Client: How does a nanobody cover a mostly helical surface where greasy side chains lie among polar and positively charged ones? The target is Doc toxin, the death on curing protein of Emcibacter sp.

Target: MRWNVNLTKNGKKTLSAQLSYIHEQNPNGARRVAMAVALNLQQLAAFPKIGKKGRVAGTRELVIPGTPFIAIYRIKGRRVDVLRVLHSRQKWPR

Starting nanobody: QVQLVQSGGGLVQAGGSLRLSCAASVRDFDLFLVGWYRQAPGKQRELVADIIFKDLANYADSGKGRFTISRDNAKNTVYLQMNRLKPEDTAVYYCHALNIFNPGESAWGQGTQVTVSS

Structure prediction before any mutation:
């Protein structure tokens, strides 16, 4: 059984912002981080509950190994909606 | 499922320019890592440039400063502008697209020959 992993508008926006920041200093680093994020989010297609229960009810949080980022997501039927990709030091749910 | 159609290429004198295009038949093209690779006879296929989202480009050393990758997400198209071409740039050029959030969704273009004469 596989879930469809989907980035919401805000998921894309926050991820793009994080990658843009890294790219300014290290384009190859931004590429590596993008691939690491994608690889780890794809685990949710098989194991959607591997993230911890999130600070916001109905959400889960997945730490992205090798990066300072966490993914905020929810499971909705056979879809996993990635709502945000935030730096671990960022406030949430602010 | 992903179909890529390349255009451009051909024969050009050293110092000349070419523009390669690659059009994709996908939804959510902005989520794809897209790029250009090349393969000269007897050599392995090597990255030339790739780009993620609107403008996060990465370049291999061989074309840095001479080649520019860009994409038009509204037209599902990625471009490679190649300036000041050298005979060493002679190769078959391939575009590649990979949905980074669905890696089984990827494809290569059909390839186009670029030949740079001295």
């Amino acid at each position: 059984m596989r879930w469809n992993v989907n980035l919401t508008k805000n998921g894309k926006k926050t991820l793009s912002a994080q990658l843009s920041y890294i790219h300014e200093q290290n384009p190859n680093g931004a590429r590596r981080v993008a691939m690491a994020v994608a690889l780890n989010l794809q685990q949710l297609a098989a194991f959607p509950k591997i993230g911890k229960k999130g600070r916001v009810a109905g959400t889960r949080e997945l730490v992205i190994p090798g990066t300072p980022f966490i993914a905020i997501y929810r499971i909705k039927g056979r879809r996993v909606d990635v709502l945000r990709v935030l730096h671990s030091r960022q406030k949430w749910p602010r | 499922q992903v179909q890529l159609v390349q255009s451009g290429g051909g024969l050009v004198q050293a110092g000349g320019s070419l523009r390669l295009s690659c059009a994709a038949s996908v939804r959510d093209f902005d989520l794809f890592l897209v790029g250009w690779y090349r393969q000269a006879p007897g050599k392995q296929r090597e990255l030339v440039a790739d780009i993620i989202f609107k403008d996060l480009a990465n370049y291999a050393d061989s074309g840095k400063g001479r080649f520019t990758i860009s994409r038009d997400n509204a037209k599902n198209t990625v471009y490679l502008q190649m300036n000041r071409l050298k005979p060493e740039d002679t190769a078959v050029y391939y575009c590649h697209a990979l949905n980074i959030f669905n890696p089984g969704e990827s494809a290569w273009g059909q390839g186009t020959q670029v030949t740079v004469s001295s």

Consultant: It has to bury hydrophobic surface while leaving polar groups with partners or water. Every structure and outcome here is predicted, with no measured affinity behind it. Numbering is sequential along each chain and follows no antibody scheme, and each design is compared with the best so far, the baseline.

Client: Binder Leu56, in CDR2, rests against target Leu19, Ser20 and His23. What does p.Leu56Phe do?

Consultant: It is computed to be unfavorable, so the baseline stays. The ring keeps those neighbors, but binder Phe53 loses target Ser16, and binder Phe101 loses its backbone hydrogen bond to target Gln42. The extra bulk may shift how the nanobody sits.

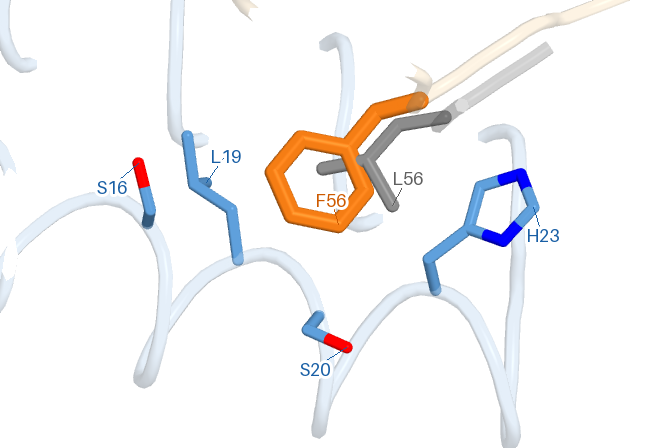
The p.Leu56Phe edit, with the old side chain gray, the new one orange, and target Ser16, Leu19, Ser20 and His23 blue. These views use one predicted model apiece and draw its polar contacts as dashes; a bond that most other predictions lack is treated as absent in the text.

Client: In CDR3, Ile100 touches target Ala38. How about p.Ile100Leu?

Consultant: This is predicted to be helpful and becomes the baseline. Leucine reaches target Met35 as well as Ala38, and its backbone bonds to target Gln42 in place of binder Phe101's. Moving the side chain's branch outward probably suits this helix face.

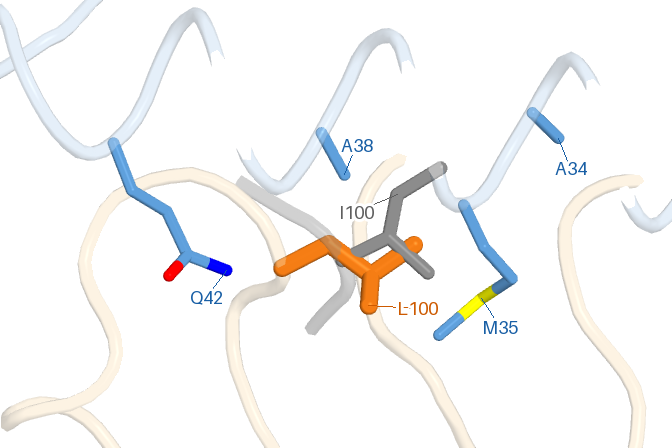
The p.Ile100Leu edit beside target Met35, Ala38 and Gln42.

Client: Asp30, in CDR1, forms a salt bridge with target Lys12. And p.Asp30Glu?

Consultant: The edit is computed to be neutral and is not kept. Glutamate only grazes Lys12, which suggests that this particular bridge contributes little.

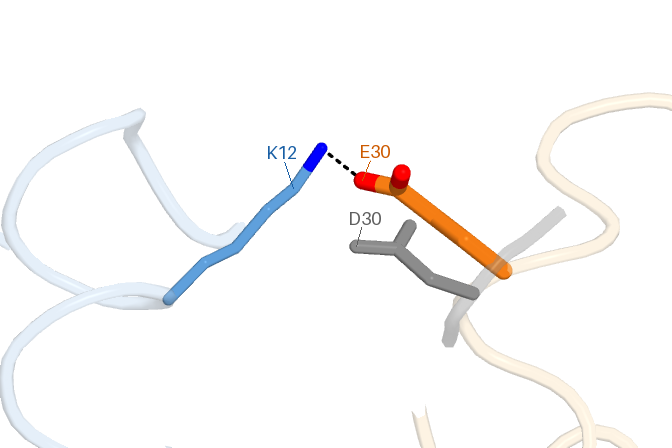
The p.Asp30Glu edit beside target Lys12.

Client: What about p.Leu56Gly with p.Pro103Leu? Binder Leu56 now touches target His23 and Ala30, with a backbone hydrogen bond to Arg31, while Pro103 in CDR3 lies against target Gln42.

Consultant: The pair is predicted to be very harmful and is dropped. No reliable bound arrangement emerges, so there are no new contacts to read. Glycine removes a packing side chain and losing proline may loosen CDR3; either could be responsible.

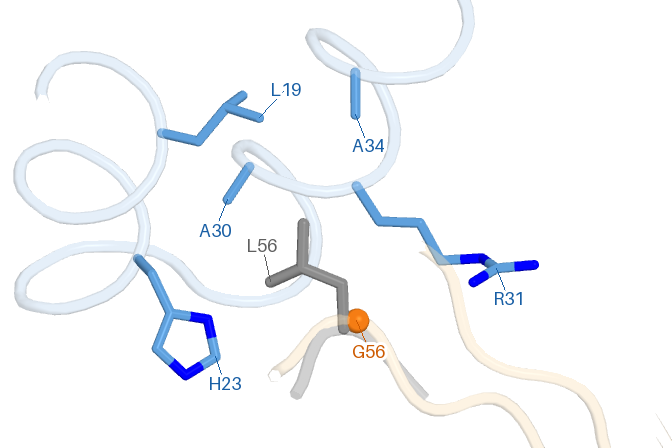
The p.Leu56Gly edit, laid onto the earlier design's pose, near target His23, Ala30 and Arg31.

Client: Suppose CDR2 takes p.Lys54Leu, p.Asp55Gly and p.Leu56Ile. Leu56 has the contacts just described, and the other two have no consistent target partner.

Consultant: Together they are computed to be favorable, and all three enter the baseline. Leu54 lies against target Ser16 and Leu19, Ile56 meets target His23, Ala30 and Arg31, and Gly55 has no lasting contact. Covering a target leucine with a hydrophobic side chain is a plausible gain, but the edits cannot be credited separately.

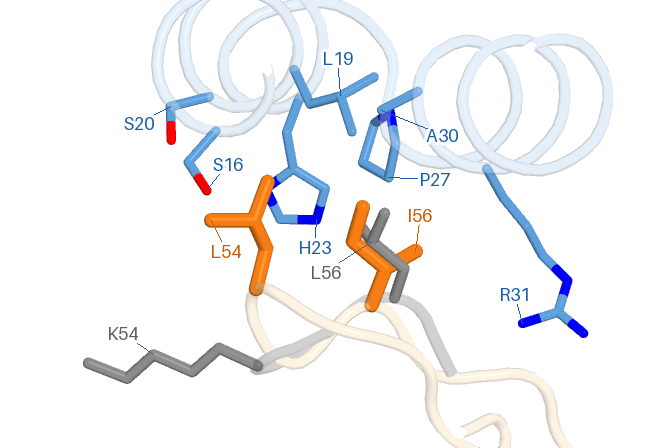
The p.Lys54Leu and p.Leu56Ile edits with target Ser16, Leu19, His23, Ala30 and Arg31.

Client: Take p.Ile56Met with p.Asn102Gln. Ile56 has those three partners, while Asn102 in CDR3 touches target Val5 and hydrogen-bonds to its backbone and to target Asn4.

Consultant: This design is computed to be strongly unfavorable, leaving the baseline unchanged. Met56 keeps its partners and adds target Leu19. Gln102 retains the bond to Val5's backbone, but no longer packs there and touches Asn4 without a hydrogen bond. The longer amide may fit this strand poorly, though methionine could also contribute.

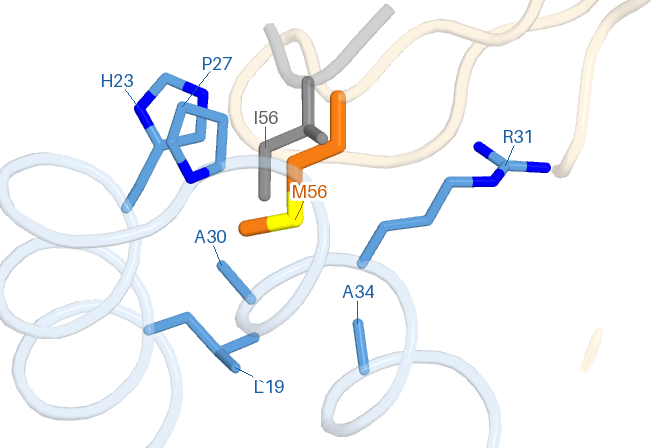
The p.Ile56Met edit among target Leu19, His23, Ala30 and Arg31.

Client: What happens with p.Leu100Phe and p.Phe101Gln? Leu100 currently touches target Met35 and bonds through its backbone to Gln42; Phe101 sits against target Leu7, Ala38 and Leu41.

Consultant: They are predicted to be severely harmful, and neither is kept. The nanobody cannot be placed with confidence. A polar amide probably suits that hydrophobic patch badly, and the new ring at position 100 may crowd the helix.

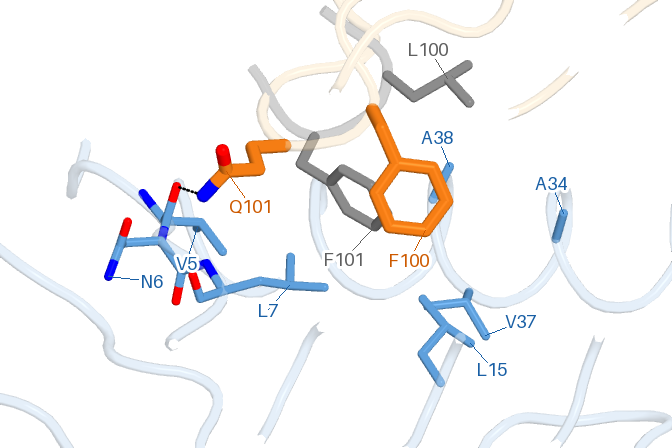
The p.Leu100Phe and p.Phe101Gln edits near target Leu7, Leu15 and Ala38.

Client: And p.Asp30Glu together with p.Leu98Ser? Asp30 pairs with target Lys12, while Leu98 in CDR3 makes no regular contact with the target.

Consultant: The combination is predicted to be helpful and becomes the baseline. Glu30 holds the salt bridge and Ser98 still lacks a steady partner, so the contacts do not explain the gain. Since glutamate alone is neutral in an earlier baseline, serine may be acting through the shape of CDR3.

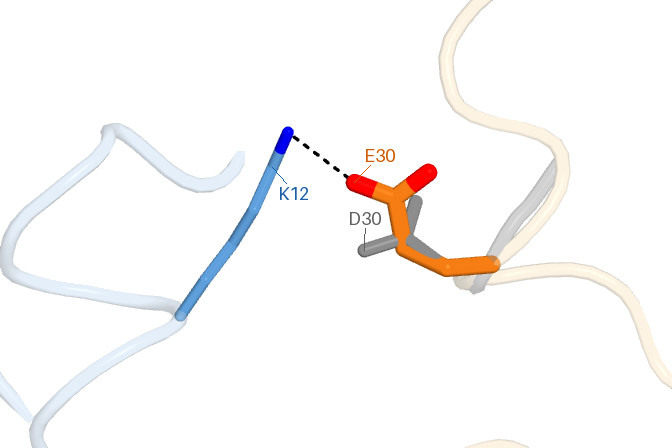
The p.Asp30Glu edit in this design, with target Lys12.

Client: Leu31 in CDR1 leans on target Leu7 and Lys12. How does p.Leu31Phe fare?

Consultant: It is computed to be unfavorable, so leucine stays. Phenylalanine keeps Lys12 but loses Leu7, perhaps because a rigid ring cannot settle into the same space.

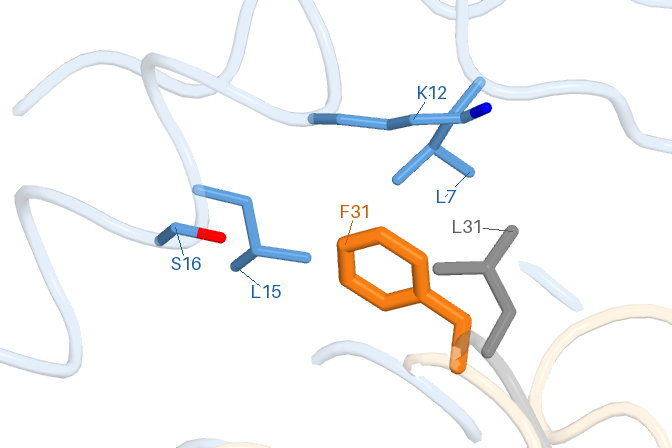
The p.Leu31Phe edit beside target Leu7 and Lys12.

Client: Consider p.Leu33Gly and p.Ile52Pro. Leu33 in CDR1 just brushes target Arg31, and Ile52 in CDR2 lightly contacts target Arg31, Ala34 and Met35.

Consultant: These are predicted to be very harmful and are discarded. No dependable complex results. Both original residues may support the binding loops, which a flexible glycine or a backbone-restricting proline could distort.

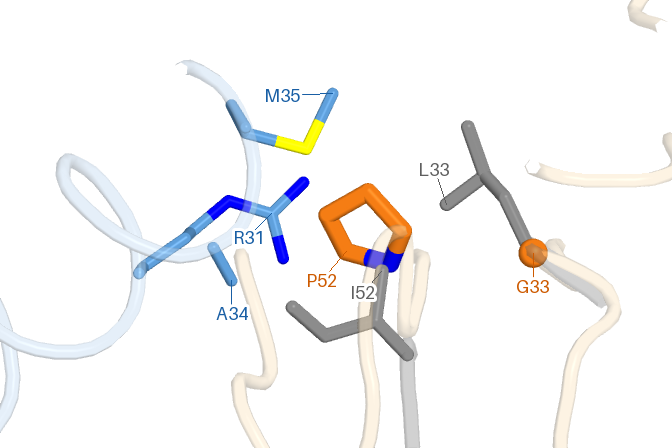
The p.Leu33Gly and p.Ile52Pro edits, laid onto the earlier design's pose, near target Arg31, Ala34 and Met35.

Client: What of p.Asp28Asn with p.Phe101Leu? Asp28 in CDR1 has a salt bridge to target Lys12, and Phe101 still covers target Leu7, Ala38 and Leu41.

Consultant: The pair is computed to be unfavorable, and the baseline holds. Asn28 offers Lys12 a hydrogen bond instead. Leu101 keeps its partners and adds target Val5 and Asn6, while binder Ile52 gains target Met35. Losing the charge, the ring or both apparently outweighs the added contacts.

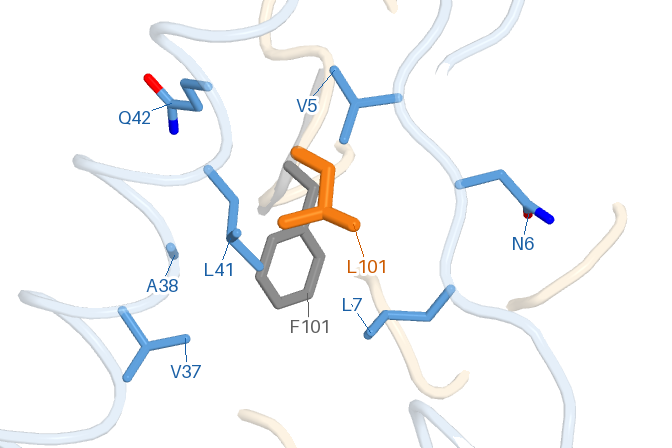
The p.Phe101Leu edit among target Val5, Asn6, Leu7, Ala38 and Leu41.

Client: And p.Ala57Leu with p.Phe101Met? Ala57 in CDR2 skims target Arg31, and Phe101 sits as before.

Consultant: That design is predicted to be strongly harmful and is set aside. Leu57 grazes target His23, and Met101 keeps the ring's partners. Binder Ile52 and Ile56 gain target Met35 and Leu19, respectively, but binder Leu31 and Leu54 lose target Leu7 and Leu19, and binder Asn102 loses its bond to target Asn4. Changes across all three loops suggest a shifted fit, which either edit might cause.

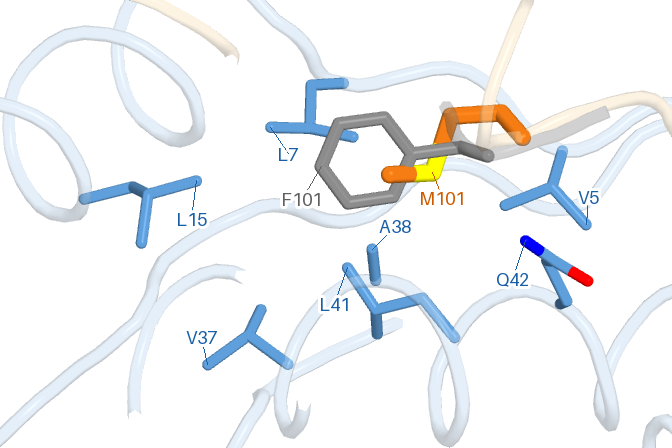
The p.Phe101Met edit among target Leu7, Ala38 and Leu41.

Client: How about p.Phe32Leu with p.Ile56Met? Phe32 in CDR1 has no stable target contact; Ile56 touches target His23, Ala30 and Arg31.

Consultant: They are predicted to be harmless but bring no gain, so neither is kept. Met56 retains those partners and adds a backbone hydrogen bond to Arg31. Binder Ile52 gains target Met35, while binder Leu31 and Leu54 lose target Leu7 and Ser16, respectively. Methionine seems tolerable here, pointing to p.Asn102Gln as the likelier problem in the earlier pairing.

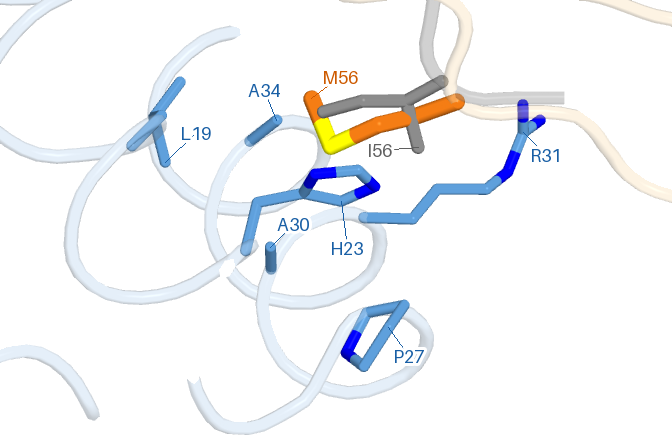
The p.Ile56Met edit in this design, near target His23, Ala30 and Arg31.

Client: What do p.Leu31Ile and p.Phe53Met do? Leu31 contacts target Leu7 and Lys12, and Phe53 in CDR2 covers target Leu15 and Leu19.

Consultant: The result is computed to be favorable, and both join the baseline. Ile31 keeps only Lys12, and Met53 keeps both leucines. Binder Leu54 gains target Ser20, and binder Phe101 gains target Leu15. A flexible methionine may let its neighbors settle closer, although isoleucine's share is unknown.

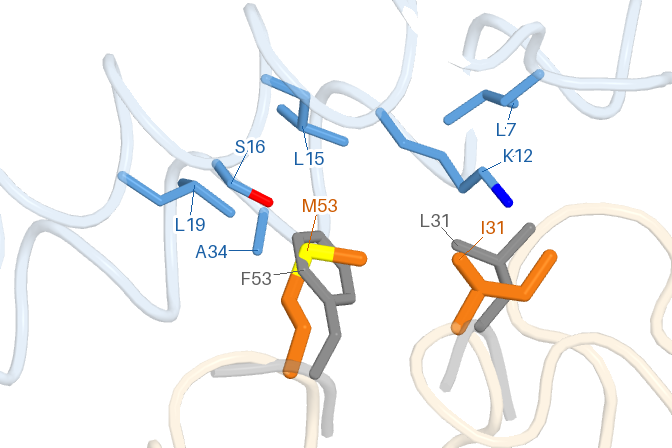
The p.Leu31Ile and p.Phe53Met edits with target Leu7, Lys12, Leu15 and Leu19.

Client: Binder Leu33 still only brushes target Arg31. What about p.Leu33Ile?

Consultant: It is computed to be neutral, so leucine remains. Isoleucine touches Arg31 just as lightly and probably fills the same role.

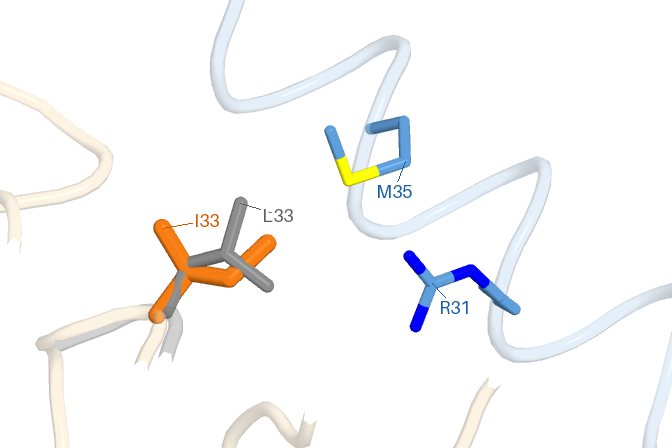
The p.Leu33Ile edit near target Arg31 and Met35.

Client: Binder Glu30 has its salt bridge to target Lys12. And p.Glu30Asp?

Consultant: The reversal is predicted to be harmless, with no advantage, and the baseline keeps glutamate. Aspartate makes the same bridge, so length seems unimportant. This strengthens the inference that p.Leu98Ser supplies the earlier gain.

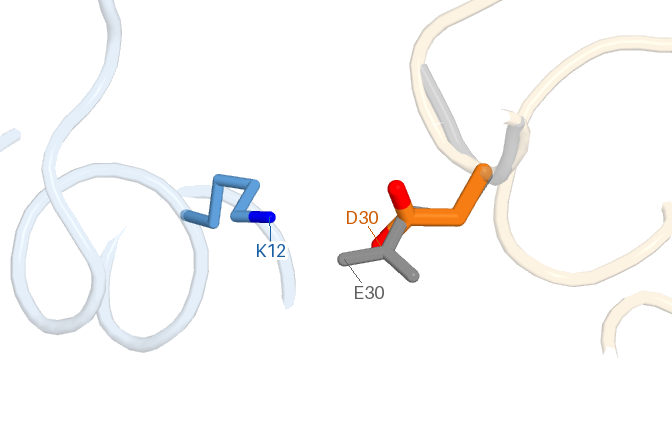
The p.Glu30Asp edit beside target Lys12.

Client: Which design is best overall?

Consultant: The one carrying p.Asp30Glu, p.Leu31Ile, p.Phe53Met, p.Lys54Leu, p.Asp55Gly, p.Leu56Ile, p.Leu98Ser and p.Ile100Leu. It is computed to be far more favorable than the start, with a confidently predicted interface.

Final nanobody: QVQLVQSGGGLVQAGGSLRLSCAASVRDFEIFLVGWYRQAPGKQRELVADIIMLGIANYADSGKGRFTISRDNAKNTVYLQMNRLKPEDTAVYYCHASNLFNPGESAWGQGTQVTVSS

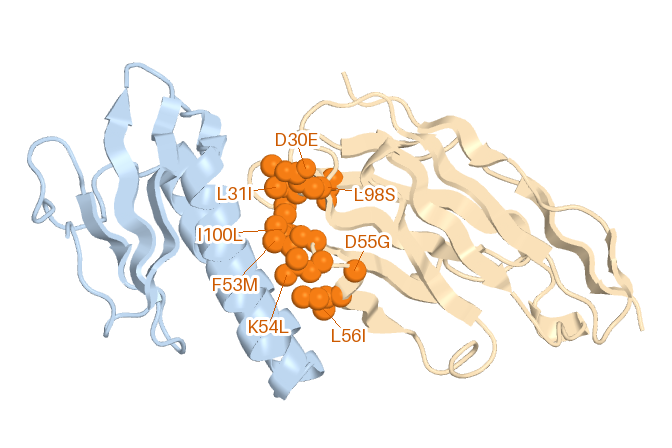
The whole final complex, with the target pale blue, the binder pale orange, and side chains that differ from the start as orange spheres.

Client: So what does this target want from a binder?

Consultant: The predictions favor a hydrophobic center with matched polar partners around it. In CDR3, they favor an aromatic Phe101 against target Leu7, Leu15, Ala38 and Leu41, and Leu100 on target Met35 and Ala38, its backbone bonded to Gln42. In CDR2, they favor nonaromatic, hydrophobic side chains at 53, 54 and 56, along the target helix from Leu15 to His23.

Around these, the favored design pairs binder Asp28 and either acid at 30 with target Lys12, and binder Asp50 with target Arg31. The short amide of binder Asn102 bonds to target Asn4, binder Pro103 rests on target Gln42, and serine at 98 may help indirectly.

The predictions argue against phenylalanine at binder positions 31 and 56. They also disfavor replacing Phe101, neutralizing Asp28, lengthening Asn102, or introducing glycine at 33 or 56 or proline at 52, though each of those warnings rests on edits made in pairs.